# Side-chain replacements in a minibinder against a winged helix-turn-helix regulator

The starting design was a helical minibinder of 94 residues that could not be placed reliably on its target, a winged helix-turn-helix transcriptional regulator from Bacteroidota. The target sequence may represent a single domain of that protein.

Target: MKKDSNTCIRVKRDGKQIDRCKAKIEEIRVPISSLARMMSLVSNEVRMKILFLLRQEGRLCVCDLSEILEMKIPAVSQHLRKLKDAELVYFEKEGATIYYHIPSDIKSKLEIIFGLLPEAELV

Starting design: SMTKPERDLGWMDLVAILVRLKIAIQKRLLREGRMTLRRARNFRRFVQAVKDYVRENPQFAGDFRGLLREMDELLAEAEAAARRRAAAGLDDDN

Backbone model:
Amino acid sequence: MKKDSNTCIRVKRDGKQIDRCKAKIEEIRVPISSLARMMSLVSNEVRMKILFLLRQEGRLCVCDLSEILEMKIPAVSQHLRKLKDAELVYFEKEGATIYYHIPSDIKSKLEIIFGLLPEAELV
Amino acid sequence: SMTKPERDLGWMDLVAILVRLKIAIQKRLLREGRMTLRRARNFRRFVQAVKDYVRENPQFAGDFRGLLREMDELLAEAEAAARRRAAAGLDDDN
Repeated sequence: MKKDSNTCIRVKRDGKQIDRCKAKIEEIRVPISSLARMMSLVSNEVRMKILFLLRQEGRLCVCDLSEILEMKIPAVSQHLRKLKDAELVYFEKEGATIYYHIPSDIKSKLEIIFGLLPEAELV
Repeated sequence: SMTKPERDLGWMDLVAILVRLKIAIQKRLLREGRMTLRRARNFRRFVQAVKDYVRENPQFAGDFRGLLREMDELLAEAEAAARRRAAAGLDDDN
């Protein structure tokens, strides 16, 4: 075995395997990044709760979300910005109030995601 | 920053994973005799949501054709099992 200068030990370097793996990672770079990002956006508990509430209620303002989630407005707004940048929500102003909504093309995706919740938890 | 095609692909992969997971859950419920009328209705709604998604994203129709066929067959089995279970007087709508 050869020892690298900061503790990397392996039995034998397989250069063909390494090159093949590097090429494969580059080939899948876009699709694997797309999948990882989408899963990260929807796996966050706070963002899942926001999406669930908006799906259920139709629309909510930041004040309502802050009160329901028991979070400070700046923290909720940060999550809403991430959802908006990913086009999972949009907002409209009505008078002095800004309301957040689920885009119509996102609704079927949310039904699929939330369709995995156990029935006991949904009841 | 992801482009729209990249976001669409990420959604397609996620939906496919969730569909396969839901299928596995329904098969387990059937094997264990736990497919209730409420669970069968829940599964019907899920199948419809996937059909709606595929209709909205026709570029992925080929990726879902087999899964949709499998879900349709499994849904028919689930609904029949739920009806038999309810007819036998089992407690299953809570």

All structures and binding outcomes here are computed predictions, with no affinity measurements behind them. Each mutant was made from, and compared with, the parent sequence, meaning the best design at that point. Replacements always refer to the binder.

## 1. R39E/F46I

The first mutant reversed a charge in the binder's second helix and exchanged an aromatic ring for a branched aliphatic side chain. With the starting pose uncertain, neither R39 nor F46 had an identifiable partner. Predicted binding was reduced, and the starting design was retained. The mutant's placement was also unreliable, so contacts could not explain the loss.

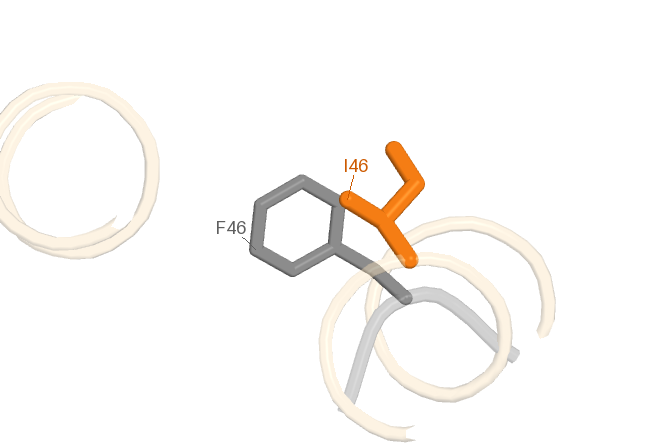
F46I is shown with the old binder superposed on the new pose, the old side chain gray and the new one orange; target residues, blue in the close-ups, are too distant to appear here. Each close-up shows one of several predicted models, with close polar atoms joined by dashes; the discussion ignores those that don't recur across predictions.

## 2. F46M/A61K

Here F46 became a flexible methionine, while A61 in the third helix became lysine. Neither original residue had dependable contacts. The pair scored below the parent sequence and was dropped. No trustworthy pose emerged, and although both mutants lacking F46 had fared worse, each carried another replacement that could have been responsible.

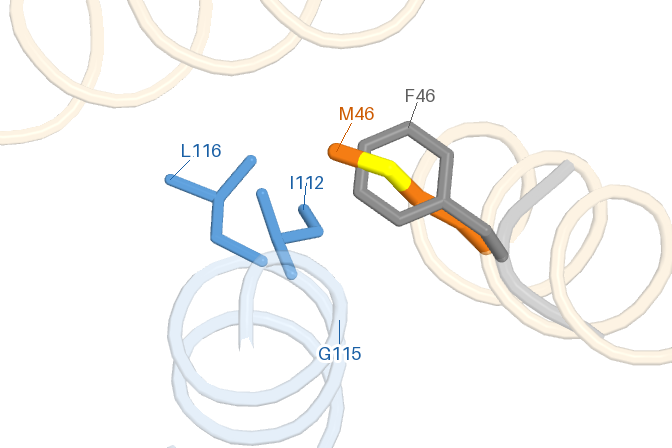
F46M is shown with target residues I112, G115 and L116.

## 3. E6Y/N42K

This mutant put tyrosine in place of E6 in the first helix and lysine in place of N42 in the second, both positions without known partners. It was a poorer predicted binder than the starting design. The replacements made the binder more positive, but with its docking still unresolved, the result had no clear structural explanation.

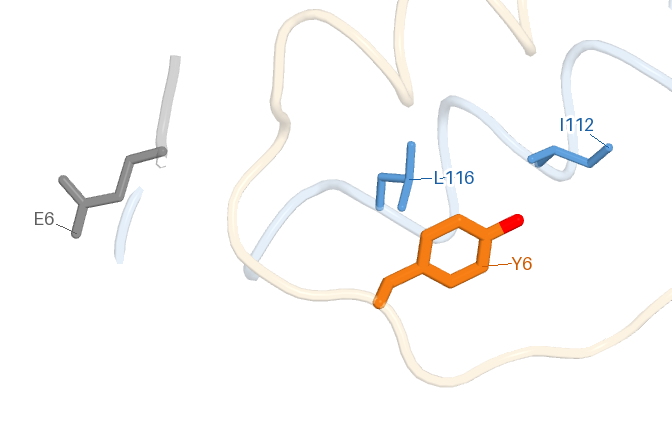
E6Y is shown with target I112 and L116, the old binder overlaid on the new pose.

## 4. N42E

N42, whose surroundings remained undefined, was next changed on its own to glutamate. Predicted affinity decreased, and the parent sequence stood. This time the loss belonged to position 42, though there was again no reliable interface to interpret. Both a positive and a negative residue had now appeared there in poorer mutants.

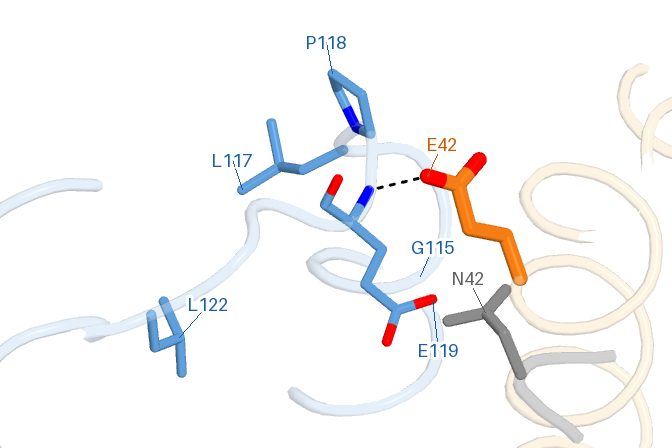
N42E is shown with target G115, L117, P118, E119 and L122.

## 5. L18A

Alanine removed most of the hydrophobic side chain of L18, a first-helix residue with no assignable contacts. Predicted binding was essentially unchanged, and leucine stayed. Because neither design had a settled position on the target, the comparison said little about what this leucine might contribute to a formed interface.

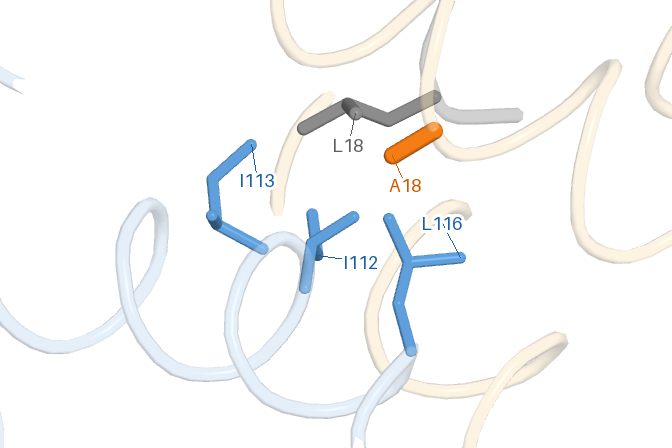
L18A is shown with target I112, I113 and L116.

## 6. R7W

In the same helix, R7, also without an established partner, gave way to a bulky, neutral tryptophan. The mutant scored about level with the parent sequence and was not kept. The added aromatic surface left the binding mode as uncertain as before.

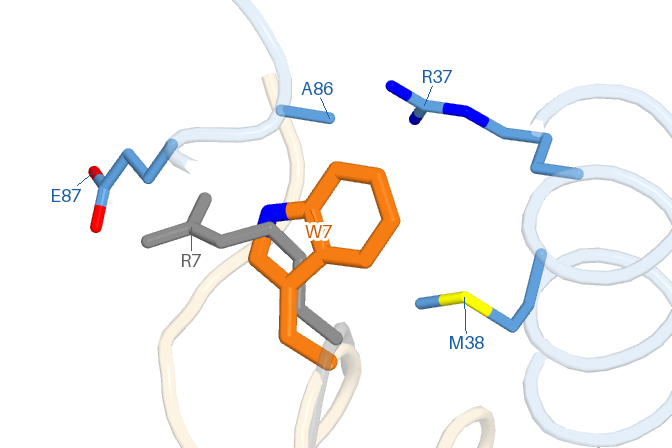
R7W is shown with target R37, M38, A86 and E87.

## 7. M2F

M2, in the binder's N-terminal loop, had no contacts that could be trusted and was replaced by phenylalanine. Predicted binding improved, and this mutant became the parent sequence. The complex now had a credible pose, with F2 lying against target R37 and M38. A rigid ring can cover both the aliphatic stem of an arginine and a neighbouring methionine, and it may have anchored this end of the binder better than the flexible residue it replaced.

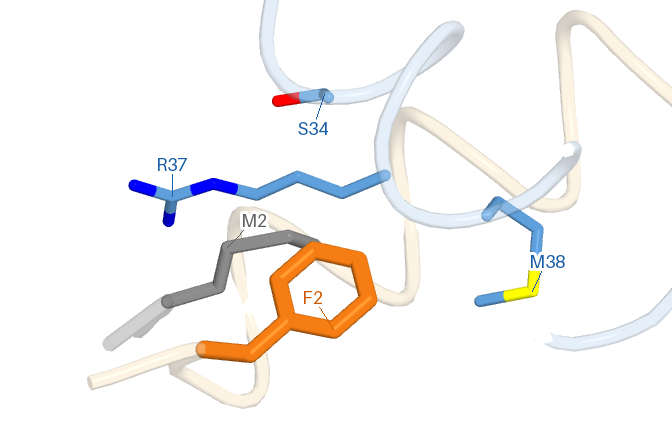
M2F is shown with target S34, R37 and M38.

## 8. S1N

The terminal S1, which only grazed target R37, was changed to asparagine. Predicted affinity stayed about the same, so serine was retained. N1 made a backbone hydrogen bond to target R37. Such a bond needs no particular side chain, which may be why the replacement mattered so little.

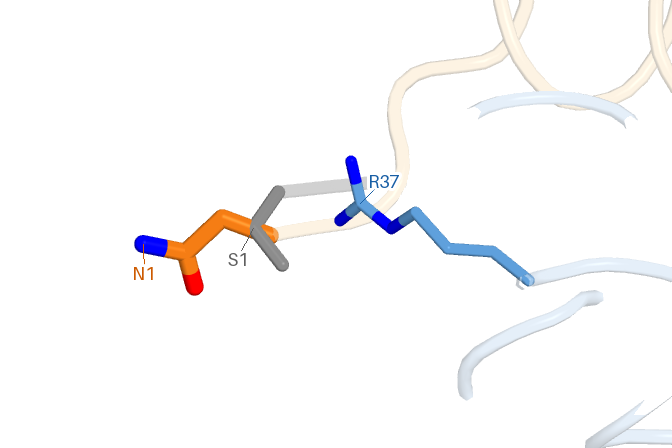
S1N is shown with target R37.

## 9. R7E/L9Q

Two first-helix residues changed together, R7 to glutamate and L9 to glutamine. In the parent sequence, R7 rested against target M38, A86 and E87, with a hydrogen bond to the A86 backbone and a salt bridge to E87. Binder L9 sat against target P31 and S34.

Predicted binding was reduced, and the mutant was discarded. It no longer docked in a well-defined way. Glutamate would plausibly repel target E87, and glutamine would offer the proline ring a less hydrophobic partner, but the two effects could not be separated.

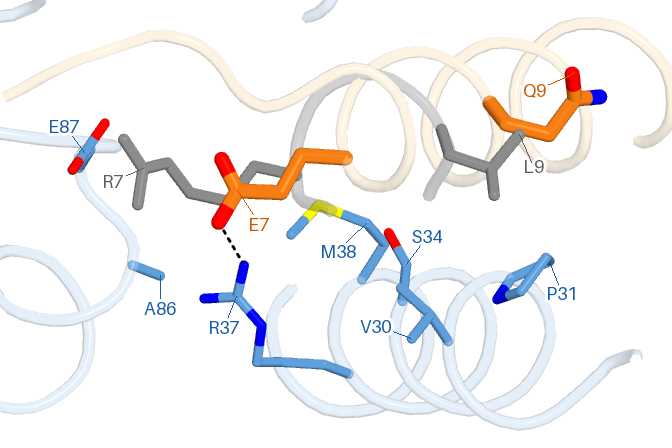
R7E/L9Q is shown with target V30, P31, S34, R37, M38, A86 and E87.

## 10. N42F/F46Y

In the second helix, N42 became phenylalanine and F46 acquired a hydroxyl as tyrosine. The asparagine had made only glancing contact with target G115, L117 and E119, while the F46 ring lay over target I112 and G115.

Predicted affinity increased greatly, and both replacements joined M2F in the parent sequence. Y46 preserved the ring contacts and added a hydrogen bond to the backbone of target I112, while F42 leaned on target E119. Elsewhere, binder W11 gained contact with target V42. Glycine leaves the nearby main chain exposed, so the surface around target G115 probably suited a ring that could approach closely and donate a hydrogen bond. The larger residue at 42 may also have buried more surface, and the credit belonged to the pair.

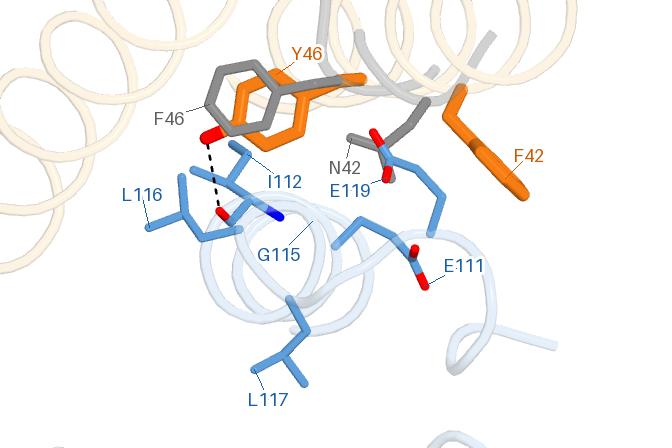
N42F/F46Y is shown with target E111, I112, G115, L116, L117 and E119.

## 11. D13L

D13, a first-helix aspartate lying against target L35, was replaced by leucine. The mutant was a better predicted binder and was carried forward. L13 kept the contact with target L35 and also reached P31. The likely reason was that holding a carboxylate against a nonpolar surface costs hydration, whereas leucine, with a similar branched shape, is readily buried there.

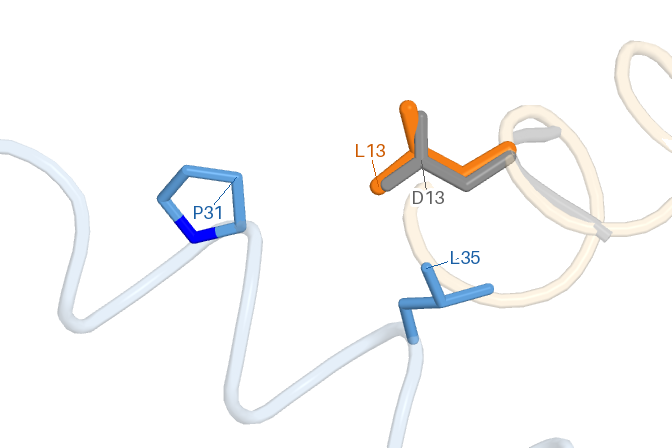
D13L is shown with target P31 and L35.

## 12. F42H/Y46F

This mutant placed histidine at 42 and returned 46 to phenylalanine. In the current parent sequence, F42 touched target L122, and Y46 covered target I112 and G115 while bonding to the I112 backbone.

The combination scored below the parent sequence and was set aside. H42 found no consistent partner, and F46 kept the ring contacts but could not make the hydrogen bond. Either loss could have mattered. The result supported the F42/Y46 pairing without showing which member contributed more.

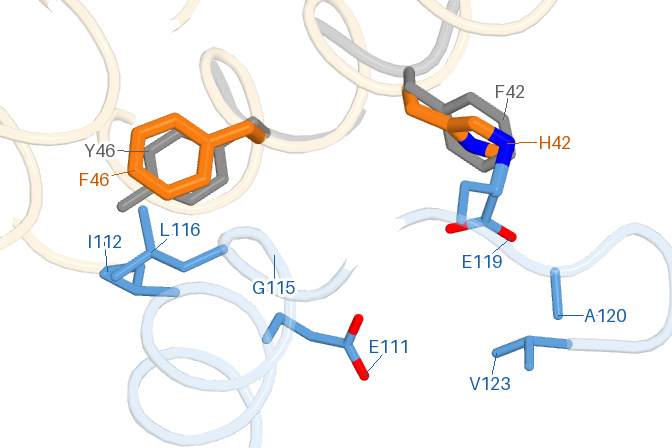
F42H/Y46F is shown with target E111, I112, G115, L116, E119, A120 and V123.

## 13. L14I

L14 in the first helix lightly brushed target L35, M38, M39 and V42, and was exchanged for its isomer, isoleucine. Predicted affinity decreased sharply, so leucine remained. I14 pressed against target M38 and M39, while binder I17 lost its contact with target L35.

Isoleucine branches next to the backbone and is less favourable in a helix than leucine. It may have shifted how the helix sat on the target, although the contact changes were modest for so large an effect. Light contact in the model had not meant that the position was tolerant.

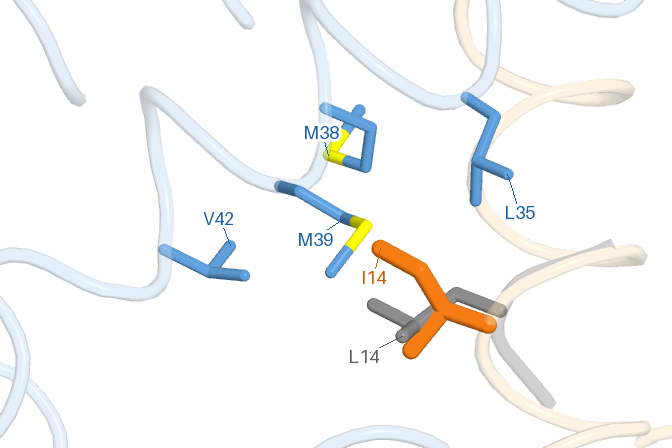
L14I is shown with target L35, M38, M39 and V42.

## 14. V15A

The neighbouring V15, in contact with target I112, was trimmed to alanine. There was no appreciable change in predicted binding, and valine was kept. A15 still reached target I112, and binder A49 picked up a contact with target E111. A small readjustment may have compensated for the missing methyl groups.

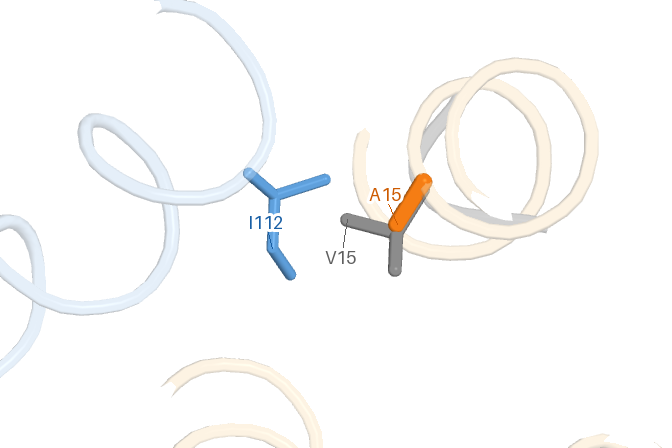
V15A is shown with target I112.

## 15. Q26I

Farther along the first helix, Q26 had no persistent contact with the target and was changed to isoleucine. The mutant scored on a par with the parent sequence and was not adopted. I26 likewise failed to engage, suggesting that the position lay outside the interface. A salt bridge appeared between binder R39 and target E119, without evident net benefit.

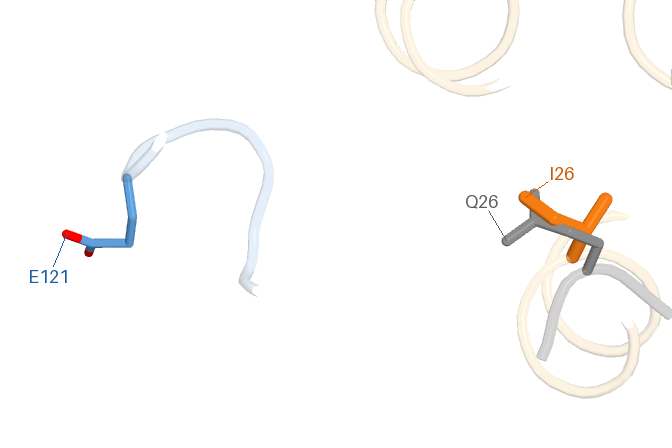
Q26I is shown with target E121.

## 16. N57E

N57, in the loop after the second helix, was in marginal contact with target K109 and became glutamate. Predicted binding was effectively unchanged, leaving the parent sequence in place. E57 did form a salt bridge with target K109. Ion pairs at an interface rim often repay little more than the cost of displacing water and ordering the side chains, which may have been the case here.

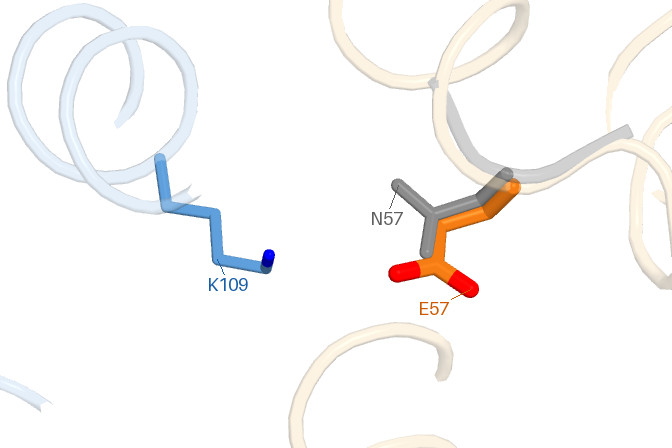
N57E is shown with target K109.

## 17. Y53I

Y53 in the second helix lay across target K109 and I112 and was replaced by isoleucine. This change was expected to reduce affinity, and tyrosine was retained. I53 touched target S108, K109 and I112, and binder W11 gained contact with target I106. However, binder V50 lost target I112, and the hydrogen bonds from binder E56 to target S108 and from binder S1 to target R37 disappeared. The shorter, branched side chain seemed to reach the target at the price of disturbing the fit elsewhere.

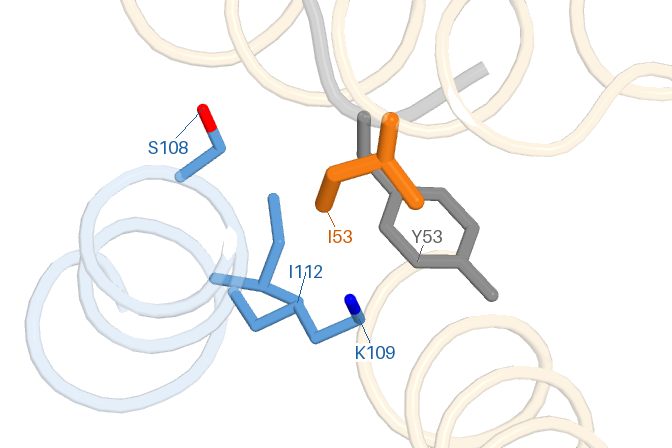
Y53I is shown with target S108, K109 and I112.

## The resulting design

The best design was M2F/D13L/N42F/F46Y, obtained as mutant 11. It was a far better predicted binder than the starting design, and its interface was modelled with confidence.

Final sequence: SFTKPERDLGWMLLVAILVRLKIAIQKRLLREGRMTLRRARFFRRYVQAVKDYVRENPQFAGDFRGLLREMDELLAEAEAAARRRAAAGLDDDN

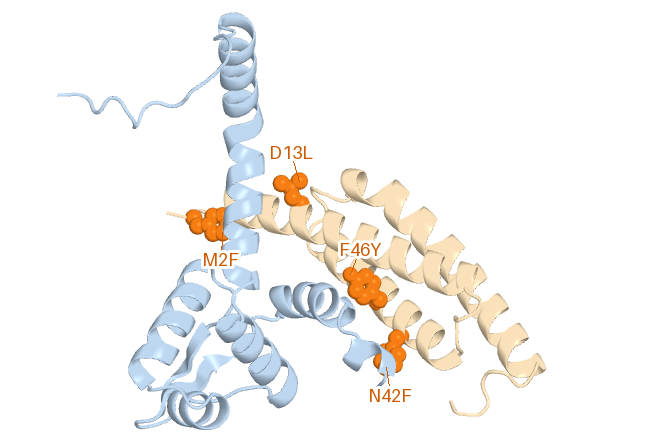
The whole final complex is shown with the target pale blue, the binder pale orange and the side chains that differ from the start as orange spheres.

## What this target wants from a binder

The predictions favoured a largely hydrophobic face built from the binder's N-terminus and first two helices. Along the target's V30 to V42 stretch, they preferred an aromatic F2 against target R37 and M38, and a nonpolar L13 against target P31 and L35, with binder L9 and I17 extending the patch. Binder E6 and R7 supplied complementary charges for target R37 and E87, respectively. Binder W11, never varied, spanned target M38, V42, L88, K109 and I113.

Around target I112 to L116, the models placed binder V15, L18, L21 and V50 as aliphatic partners, with hydrogen bonds from binder K22 to the target G115 backbone and from binder E56 to target S108. Aromatic residues were favoured on the second helix: Y53 over target K109 and I112, and the pair of F42 and Y46, with the phenylalanine against target L122 and the tyrosine bonded to the target I112 backbone.

The predictions argued against isoleucine in place of binder L14 or Y53, against glutamate at 42, and against the combinations R7E/L9Q and F42H/Y46F. They tolerated a smaller residue at 15, but offered no reward for a hydrophobic residue at 26 or a salt bridge from 57. Overall, they favoured nonpolar side chains shaped to the target's helical surface, supported by hydrogen bonds to its exposed backbone.